# Tuning a nanobody against a Fels-1 prophage-like protein

A tyrosine flanked by two aspartates sits in a loop of the target, the Fels-1 prophage-like protein from Photobacterium. The site considered here ran from that loop across neighboring strands to a helix.

Target sequence, possibly one domain of the protein: MALFVGFGWVQATPELGGSVYSPDKGVICDKVSGFCVDQYGISMGFTKEFLGQDAETKLMEKINQAGTEKFDAARYTFSNSVYCDSEQRTCFEDYDSDNLASDYIQILFPE

Starting nanobody: EVQLVESGGGLVQPGGSLRLSCAASGRTLSFLFAAWYRQAPGKGRELVAGITPSGKTKYADSVKGRFTISRDNAKNTLYLQMNSLRPEDTAVYYCAAGDFGGFGGHPYDEDYMQYWGQGTLVTVSS

Predicted structure:
């Protein structure tokens, strides 16, 4: 058993909600929806890195199914309903909520 | 592939209740955005209610307080409990699901729903 006292690293933020977590600075991933985002939005590279090749392949299939003209990497909703707009650099608890998702904003848009 | 099969439609008098069911196969609904849509004769299809993978719900203004969406993960089934039914609720009701959040910020845009049932007719009439 590794020493639990020796595990001094920062854990993913608990208030991000279940399957939604931050695996690295400036990155949020959602295991259920199968994508990761950075400050610019949905990232194919981080999706592959943190969720794996199968997740990246499935994400590309979803984009192709919806049609590339419908895909918008900058505006997205996580499986827990949190909505972000990476062009406006903001997140809300829900698509039509006035309540900011401050922990998400602090991770993705720290400035 | 996901298959969705609706049931529970029928004829009911105004003020009555119905519960619609949508049995899913192929994938677990708890990983999907799921929703009920309806289409009245001669009208476009509209969102009635939606539920996120985490269990958060949304409702059209016209049905708030009367309809309840729910999901039974053990049975892999989506439900719509419809109370205080009105003639304007008459429509074909469709179960839909998708595994990607909304593009452009509207998670229940029907263009992003990948899987659709065949529909079940609800008629509210005296």
């Amino acid at each position: 058993m590794a020493l639990f006292v020796g595990f001094g690293w920062v854990q993913a933020t608990p208030e991000l909600g279940g399957s939604v977590y931050s695996p690295d600075k400036g990155v949020i991933c959602d295991k259920v929806s199968g994508f990761c985002v950075d400050q610019y939005g949905i990232s194919m590279g981080f999706t592959k890195e943190f969720l794996g090749q199968d997740a990246e392949t499935k994400l590309m299939e979803k984009i192709n199914q919806a049609g590339t003209e419908k895909f918008d990497a900058a505006r997205y909703t996580f499986s827990n309903s949190v909505y972000c707009d990476s062009e406006q650099r903001t997140c809300f608890e829900d698509y039509d909520s006035d309540n900011l998702a401050s922990d998400y904003i602090q991770i993705l848009f720290p400035e | 592939e996901v298959q969705l099969v609706e049931s529970g439609g029928g004829l009911v008098q105004p003020g009555g209740s119905l519960r619609l069911s949508c049995a899913a196969s192929g994938r677990t609904l708890s990983f999907l955005f799921a929703a009920w849509y309806r289409q009245a004769p001669g009208k476009g299809r509209e969102l009635v209610a939606g539920i996120t993978p985490s269990g958060k719900t949304k409702y059209a203004d016209s049905v708030k307080g009367r309809f309840t969406i729910s999901r039974d993960n053990a049975k892999n089934t989506l439900y719509l409990q419809m109370n205080s039914l009105r003639p304007e609720d008459t429509a074909v009701y469709y179960c839909a699901a998708g595994d990607f959040g909304g593009f452009g910020g509207h998670p229940y845009d029907e263009d992003y729903m990948q899987y659709w049932g065949q529909g079940t007719l609800v008629t509210v009439s005296s």

Every structure and effect described here was computed from a modelled complex, not measured. Numbering runs sequentially along each chain, without an antibody scheme. Each mutant was made from the baseline, the best binder up to that point.

## CDR1 and CDR3 along the strands

The first mutant changed binder phenylalanine 33 to glutamine, removing a CDR1 ring that lay against target Thr77 and Ser79. It ranked lower than the start and was set aside. The complex could not be modelled reliably, so any reason is tentative, but a flexible amide may cover this surface less well than a flat ring.

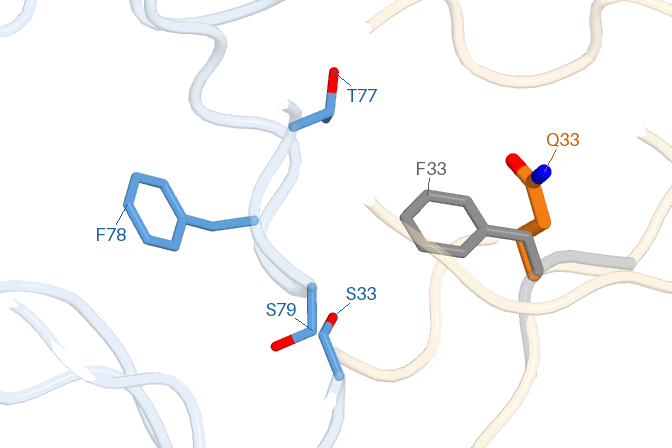
Phenylalanine 33 to glutamine, with the old side chain gray, the new one orange, and target Ser33, Thr77, Phe78 and Ser79 blue. In every panel, a dashed line is a polar contact in that particular model; only those that persist from model to model count as bonds in the text.

In CDR3, glycine 105 to methionine added a side chain where the binder only grazed target Arg75, Thr77, Tyr83 and Tyr95. The change was predicted to strengthen binding and entered the baseline. Methionine rested on target Tyr83, while binder Lys58, Phe100 and Phe103 gained packing and Pro107 lost its contact with target Thr77. Covering the aromatic ring with a nonpolar side chain probably helped.

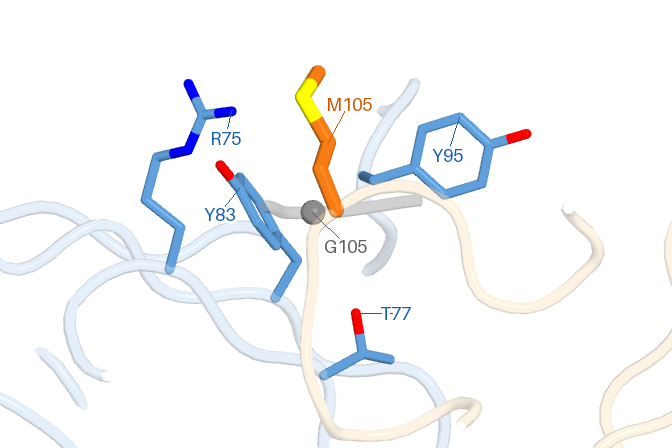
Glycine 105 to methionine, beside target Arg75, Thr77, Tyr83 and Tyr95.

## CDR2 at the Ser79 turn

Threonine 52 to serine removed a methyl group from a binder residue that touched target Ser81 and hydrogen-bonded to the Ser79 backbone. Predicted affinity was lower, so threonine stayed. Serine kept the hydrogen bond but lost the packing, and binder Gly104 lost its bond to target Thr77. These losses may have mattered in this particular background.

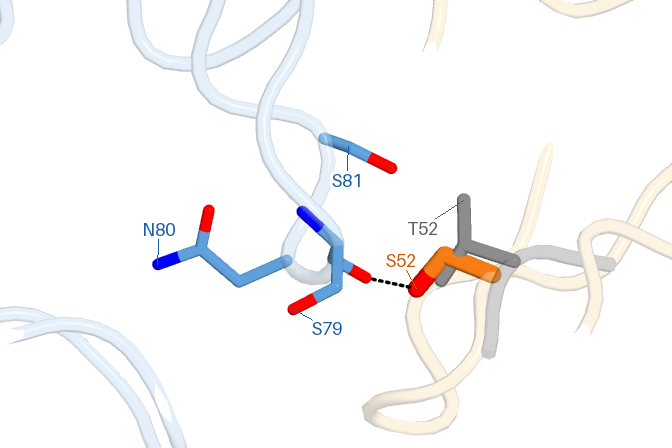
Threonine 52 to serine, with target Ser79, Asn80 and Ser81.

Next door, proline 53 to leucine replaced a ring nestled against target Val32 and Ser79. This mutant ranked far lower and was dropped. It had no dependable docked structure, though the position may need proline's compact shape or its restraint on the backbone.

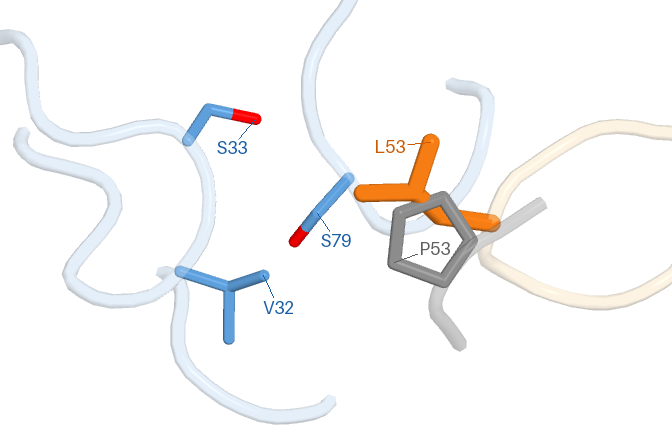
Proline 53 to leucine, near target Val32, Ser33 and Ser79.

## The helix and the edges of the site

Aspartate 99 to tryptophan changed a CDR3 residue that leaned on Lys62 in the target helix. It was computed to be strongly unfavorable, and aspartate remained. No trustworthy complex emerged. Plausibly, a small acid suits the neighboring positive charge better than a bulky indole does.

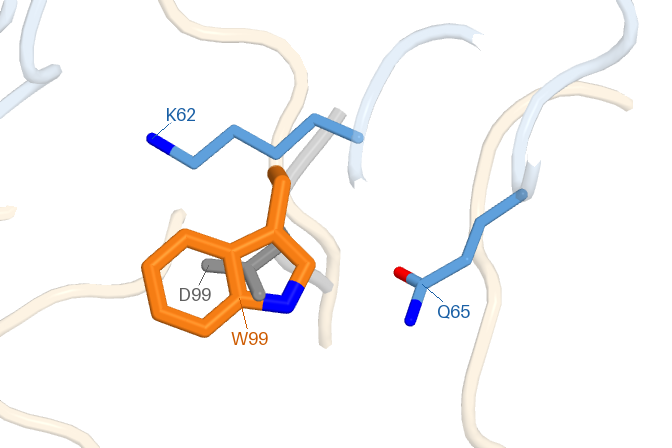
Aspartate 99 to tryptophan, beside target Lys62 and Gln65.

Glutamine 114 to asparagine shortened a CDR3 side chain that just brushed target Gln65. Predicted affinity fell sharply, and the change was discarded. The binder's placement became uncertain, and so faint an original contact does not explain the drop.

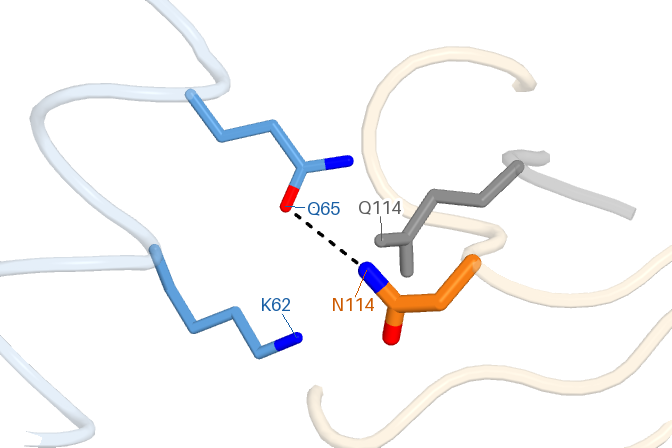
Glutamine 114 to asparagine, with target Lys62 and Gln65.

One mutant combined lysine 58 to phenylalanine, glycine 101 to histidine and aspartate 111 to tyrosine. The CDR2 lysine had formed salt bridges with target Asp94 and Asp96 and lain against Tyr95, while the glycine and aspartate, both in CDR3, skimmed target Thr77 and Lys70, respectively. The combination badly underperformed in silico and was not kept. No reliable arrangement was found. Removing a positive charge from beside the acidic loop is a plausible cause, but no single change can be blamed.

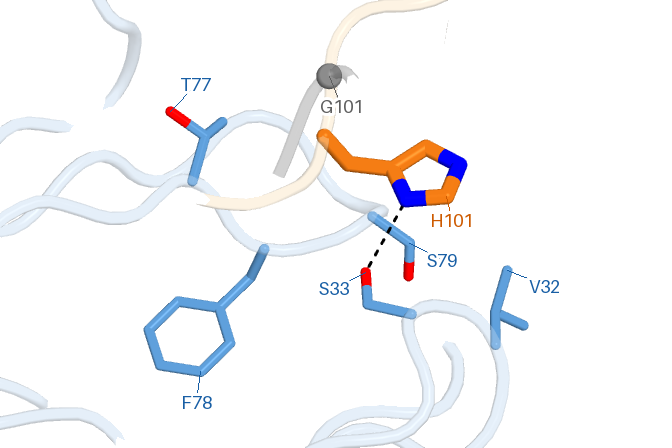
Glycine 101 to histidine, among target Val32, Ser33, Thr77, Phe78 and Ser79.

In CDR1, phenylalanine 31 to methionine altered a residue in marginal contact with target Val32. It was predicted to weaken binding, leaving the baseline as it was. Methionine hardly reached the valine either. Binder Lys58 and Gln114 gained hydrogen bonds, but the backbones of Phe103 and Gly104 lost theirs to target Asp72 and Thr77, suggesting an indirect cost in CDR3.

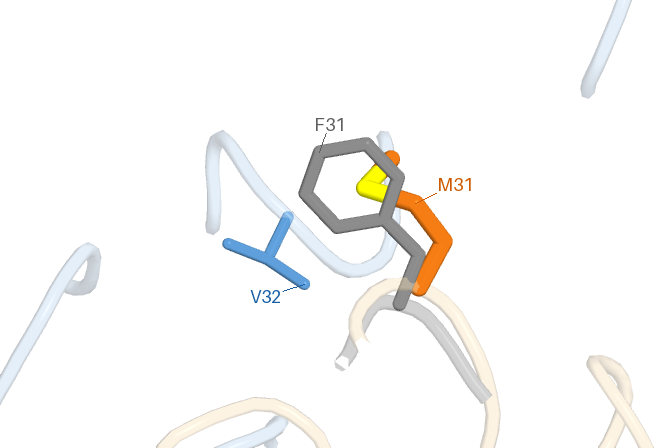
Phenylalanine 31 to methionine, next to target Val32.

Phenylalanine 100 to isoleucine replaced a CDR3 ring spanning target Gln65, Ala66 and Lys70. The mutant ranked far below the baseline and went no further. Isoleucine settled against target Lys62 and Gln65. Despite new salt bridges to target Lys70, binder Thr52 and Gly104 lost hydrogen bonds, perhaps because branching so near the backbone shifted the binder's seating.

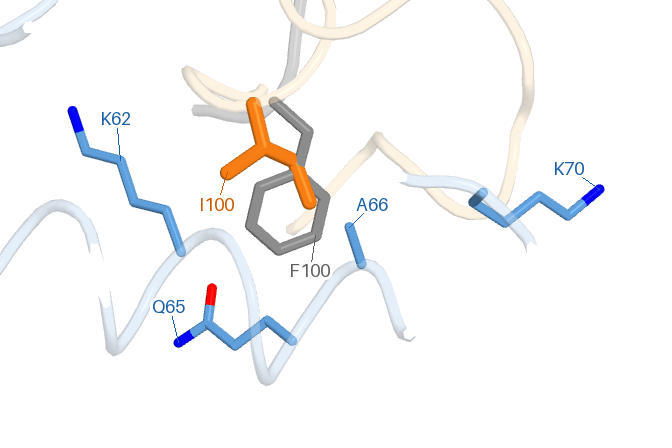
Phenylalanine 100 to isoleucine, with target Lys62, Gln65, Ala66 and Lys70.

## Around the Tyr95 loop

Histidine 106 to asparagine changed a CDR3 residue that scarcely met target Tyr95. Predicted affinity was higher, and Asn106 joined Met105 in the baseline. Asparagine both touched the tyrosine and hydrogen-bonded to it, while binder Gly104 and Met105 gained backbone hydrogen bonds to target Thr77 and Pro107 regained its contact there. The smaller amide likely let the loop lie closer to the strand.

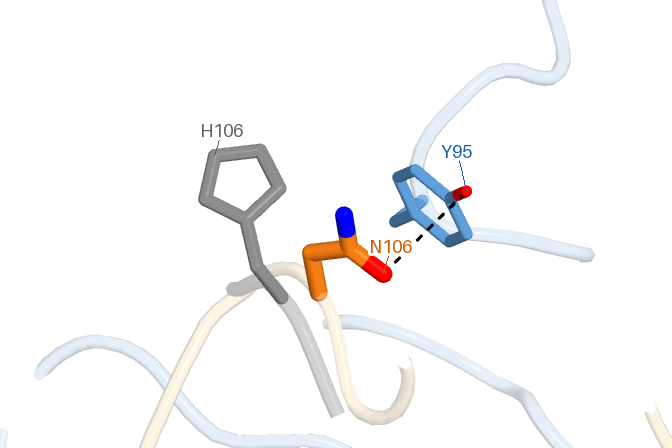
Histidine 106 to asparagine, beside target Tyr95.

The next mutant carried phenylalanine 100 to isoleucine, methionine 105 to glycine and tyrosine 112 to lysine, all in CDR3. The phenylalanine had contacted target Gln65 and Ala66, the methionine had covered target Tyr83 and Tyr95, and the tyrosine had lain along target Lys70 and bonded to its backbone. Together they were computed to be unfavorable, and none was retained. Isoleucine touched target Lys62 and Ala66, glycine kept only a backbone bond to target Thr77, and the new lysine hardly engaged target Lys70. Lost packing and like-charge repulsion could both have contributed.

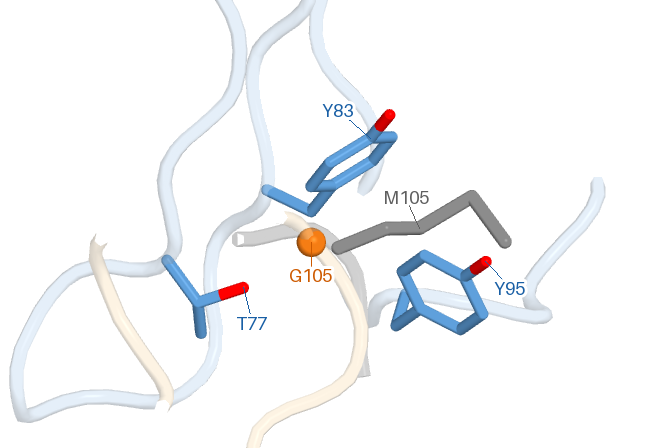
Methionine 105 to glycine, with target Thr77, Tyr83 and Tyr95.

Lysine 58 to arginine preserved the binder charge that paired with target Asp94 and Asp96 alongside Tyr95. It ranked lower, so lysine stayed. Arginine still reached Asp94 and Tyr95 but lost the Asp96 salt bridge, suggesting that the shape of the charged group mattered too.

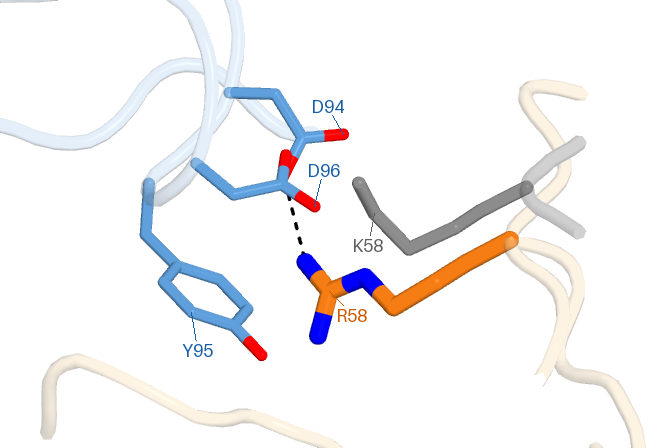
Lysine 58 to arginine, facing target Asp94, Tyr95 and Asp96.

## From the Ser79 turn to the pocket beside the helix

Threonine 52 to serine was tried again, now with Asn106 in the binder. Threonine still touched target Ser81 and bonded to the Ser79 backbone. This time the mutant outperformed the baseline in silico and replaced it. Serine kept only the Ser79 bond, and binder Lys56 and Gly104 lost hydrogen bonds, so the contacts do not explain the gain. The same change can rank differently once another loop has been altered.

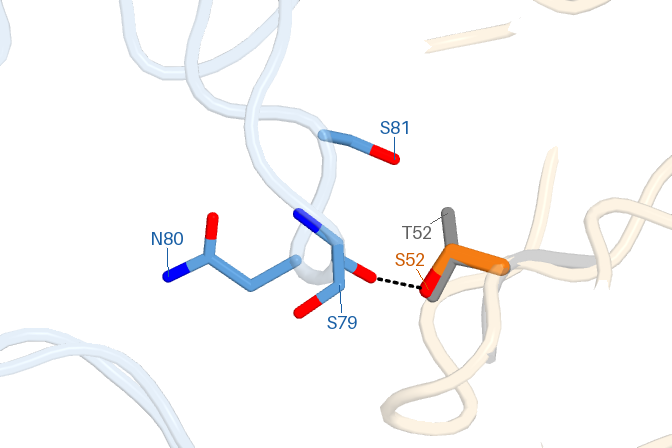
Threonine 52 to serine, near target Ser79, Asn80 and Ser81.

Phenylalanine 103 to methionine changed the CDR3 residue lodged among target Leu59, Lys62, Ile63, Ala66 and Phe71, its backbone bonded to that of Asp72. Binding was predicted to weaken, and phenylalanine was kept. Methionine lost the Leu59, Ala66 and Asp72 contacts, probably because a slender chain filled this largely nonpolar pocket less fully than a ring.

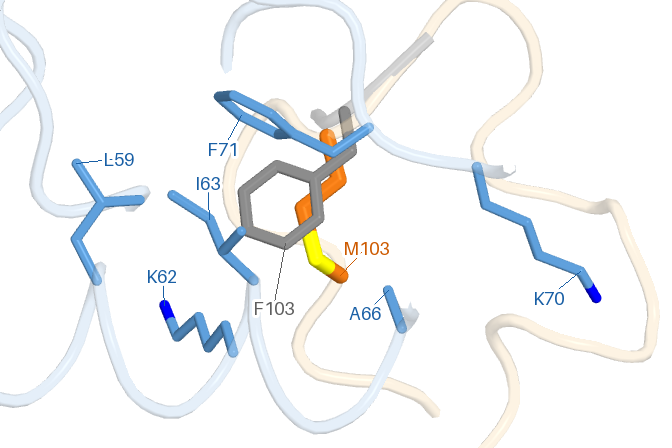
Phenylalanine 103 to methionine, among target Leu59, Lys62, Ile63, Ala66 and Phe71.

Proline 53 to serine put a small polar residue where the CDR2 ring met target Val32 and Ser79. Predicted affinity was much lower, and the baseline stood. Serine made only glancing contact with either. Since leucine also fared poorly, proline's rigidity and close fit seem more important than nonpolar character alone.

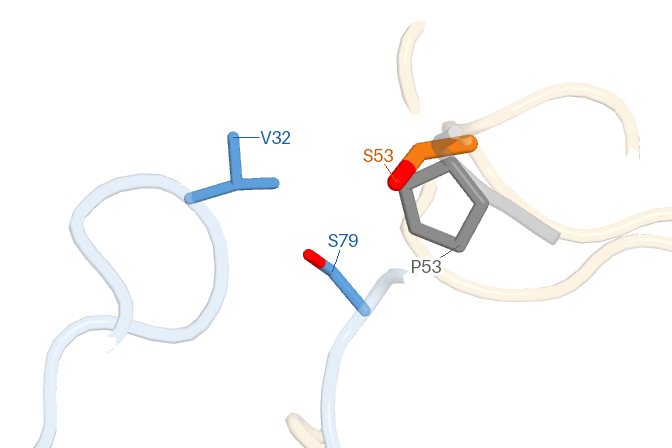
Proline 53 to serine, beside target Val32 and Ser79.

Phenylalanine 103 to isoleucine again replaced the binder ring held between the target's helix and its Phe71. This mutant underperformed by a wide margin in silico and was dropped. Isoleucine reached target Ile42 but, like methionine, gave up Leu59, Ala66 and the Asp72 bond. The pocket appears to favor the length and breadth of an aromatic side chain.

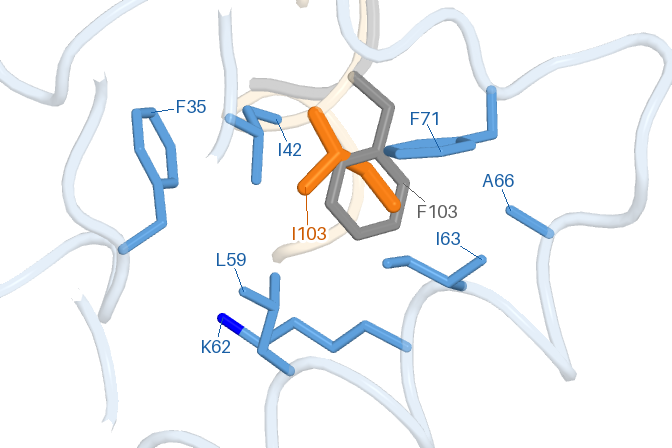
Phenylalanine 103 to isoleucine, among target Ile42, Leu59, Lys62, Ile63, Ala66 and Phe71.

## Across the turn, helix and tyrosines

Another mutant joined serine 52 to aspartate, phenylalanine 100 to leucine and methionine 105 to proline. The serine had bonded to the target's Ser79 backbone, and the phenylalanine had rested on target Lys62, Gln65 and Ala66. The methionine had covered target Tyr83 and Tyr95, with a backbone bond to Thr77. The combination ranked higher and became the baseline.

Aspartate touched target Ser79 and Asn80 and hydrogen-bonded to both the backbone and side chain of Ser81. Leucine and proline preserved their predecessors' packing, though proline lacked the Thr77 bond. Binder Lys56 took over target Asp94 from Lys58, and binder Asp111 paired with target Lys70. Richer hydrogen bonding or a stiffer CDR3 may have helped, but the changes were not tested separately.

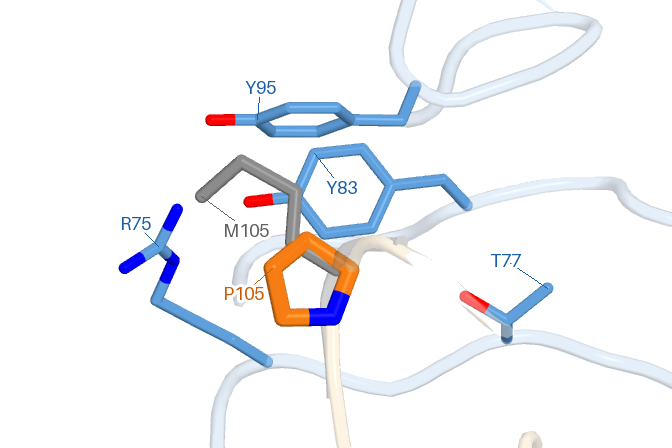
Methionine 105 to proline, with target Arg75, Thr77, Tyr83 and Tyr95.

## The whole interface

That mutant was the best overall, with predicted affinity far above the start. It differed from the starting nanobody by Asp52, Leu100, Pro105 and Asn106.

Final nanobody: EVQLVESGGGLVQPGGSLRLSCAASGRTLSFLFAAWYRQAPGKGRELVAGIDPSGKTKYADSVKGRFTISRDNAKNTLYLQMNSLRPEDTAVYYCAAGDLGGFGPNPYDEDYMQYWGQGTLVTVSS

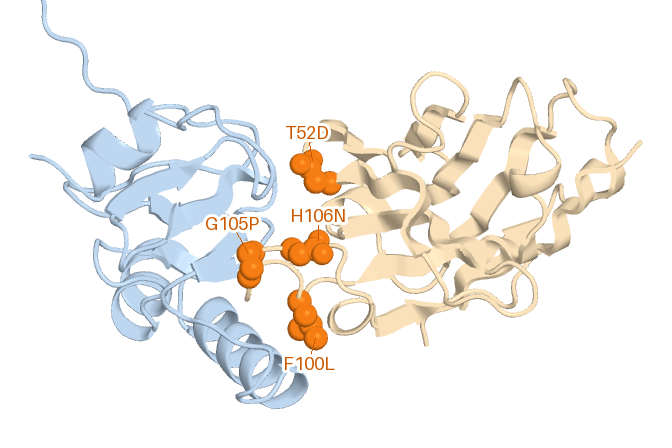
The final complex, with the target pale blue, the binder pale orange and side chains that differ from the start as orange spheres.

The predictions favor a binder with phenylalanine at 103 in the pocket beside the helix, proline at 53 against target Val32 and Ser79, and phenylalanine at 33 nearby. They also favor methionine or proline at 105 over the target's tyrosines, asparagine at 106, and a CDR3 backbone bonded to target Thr77. Complementary charges surround this core, with binder Lys56 and Lys58 facing target Asp94 and Asp96, and binder Asp109 and Asp111 joining Tyr112 at target Lys70. Binder position 52 suits a small hydrogen-bonding residue whose best identity depends on context, while 100 accommodates phenylalanine or, in the final combination, leucine.

The models argue against aliphatic replacements at binder position 103, isoleucine at 100, loss of proline at 53 and tryptophan at 99. Even mild-looking swaps, such as methionine at 31, arginine at 58 and especially asparagine at 114, were predicted to weaken binding.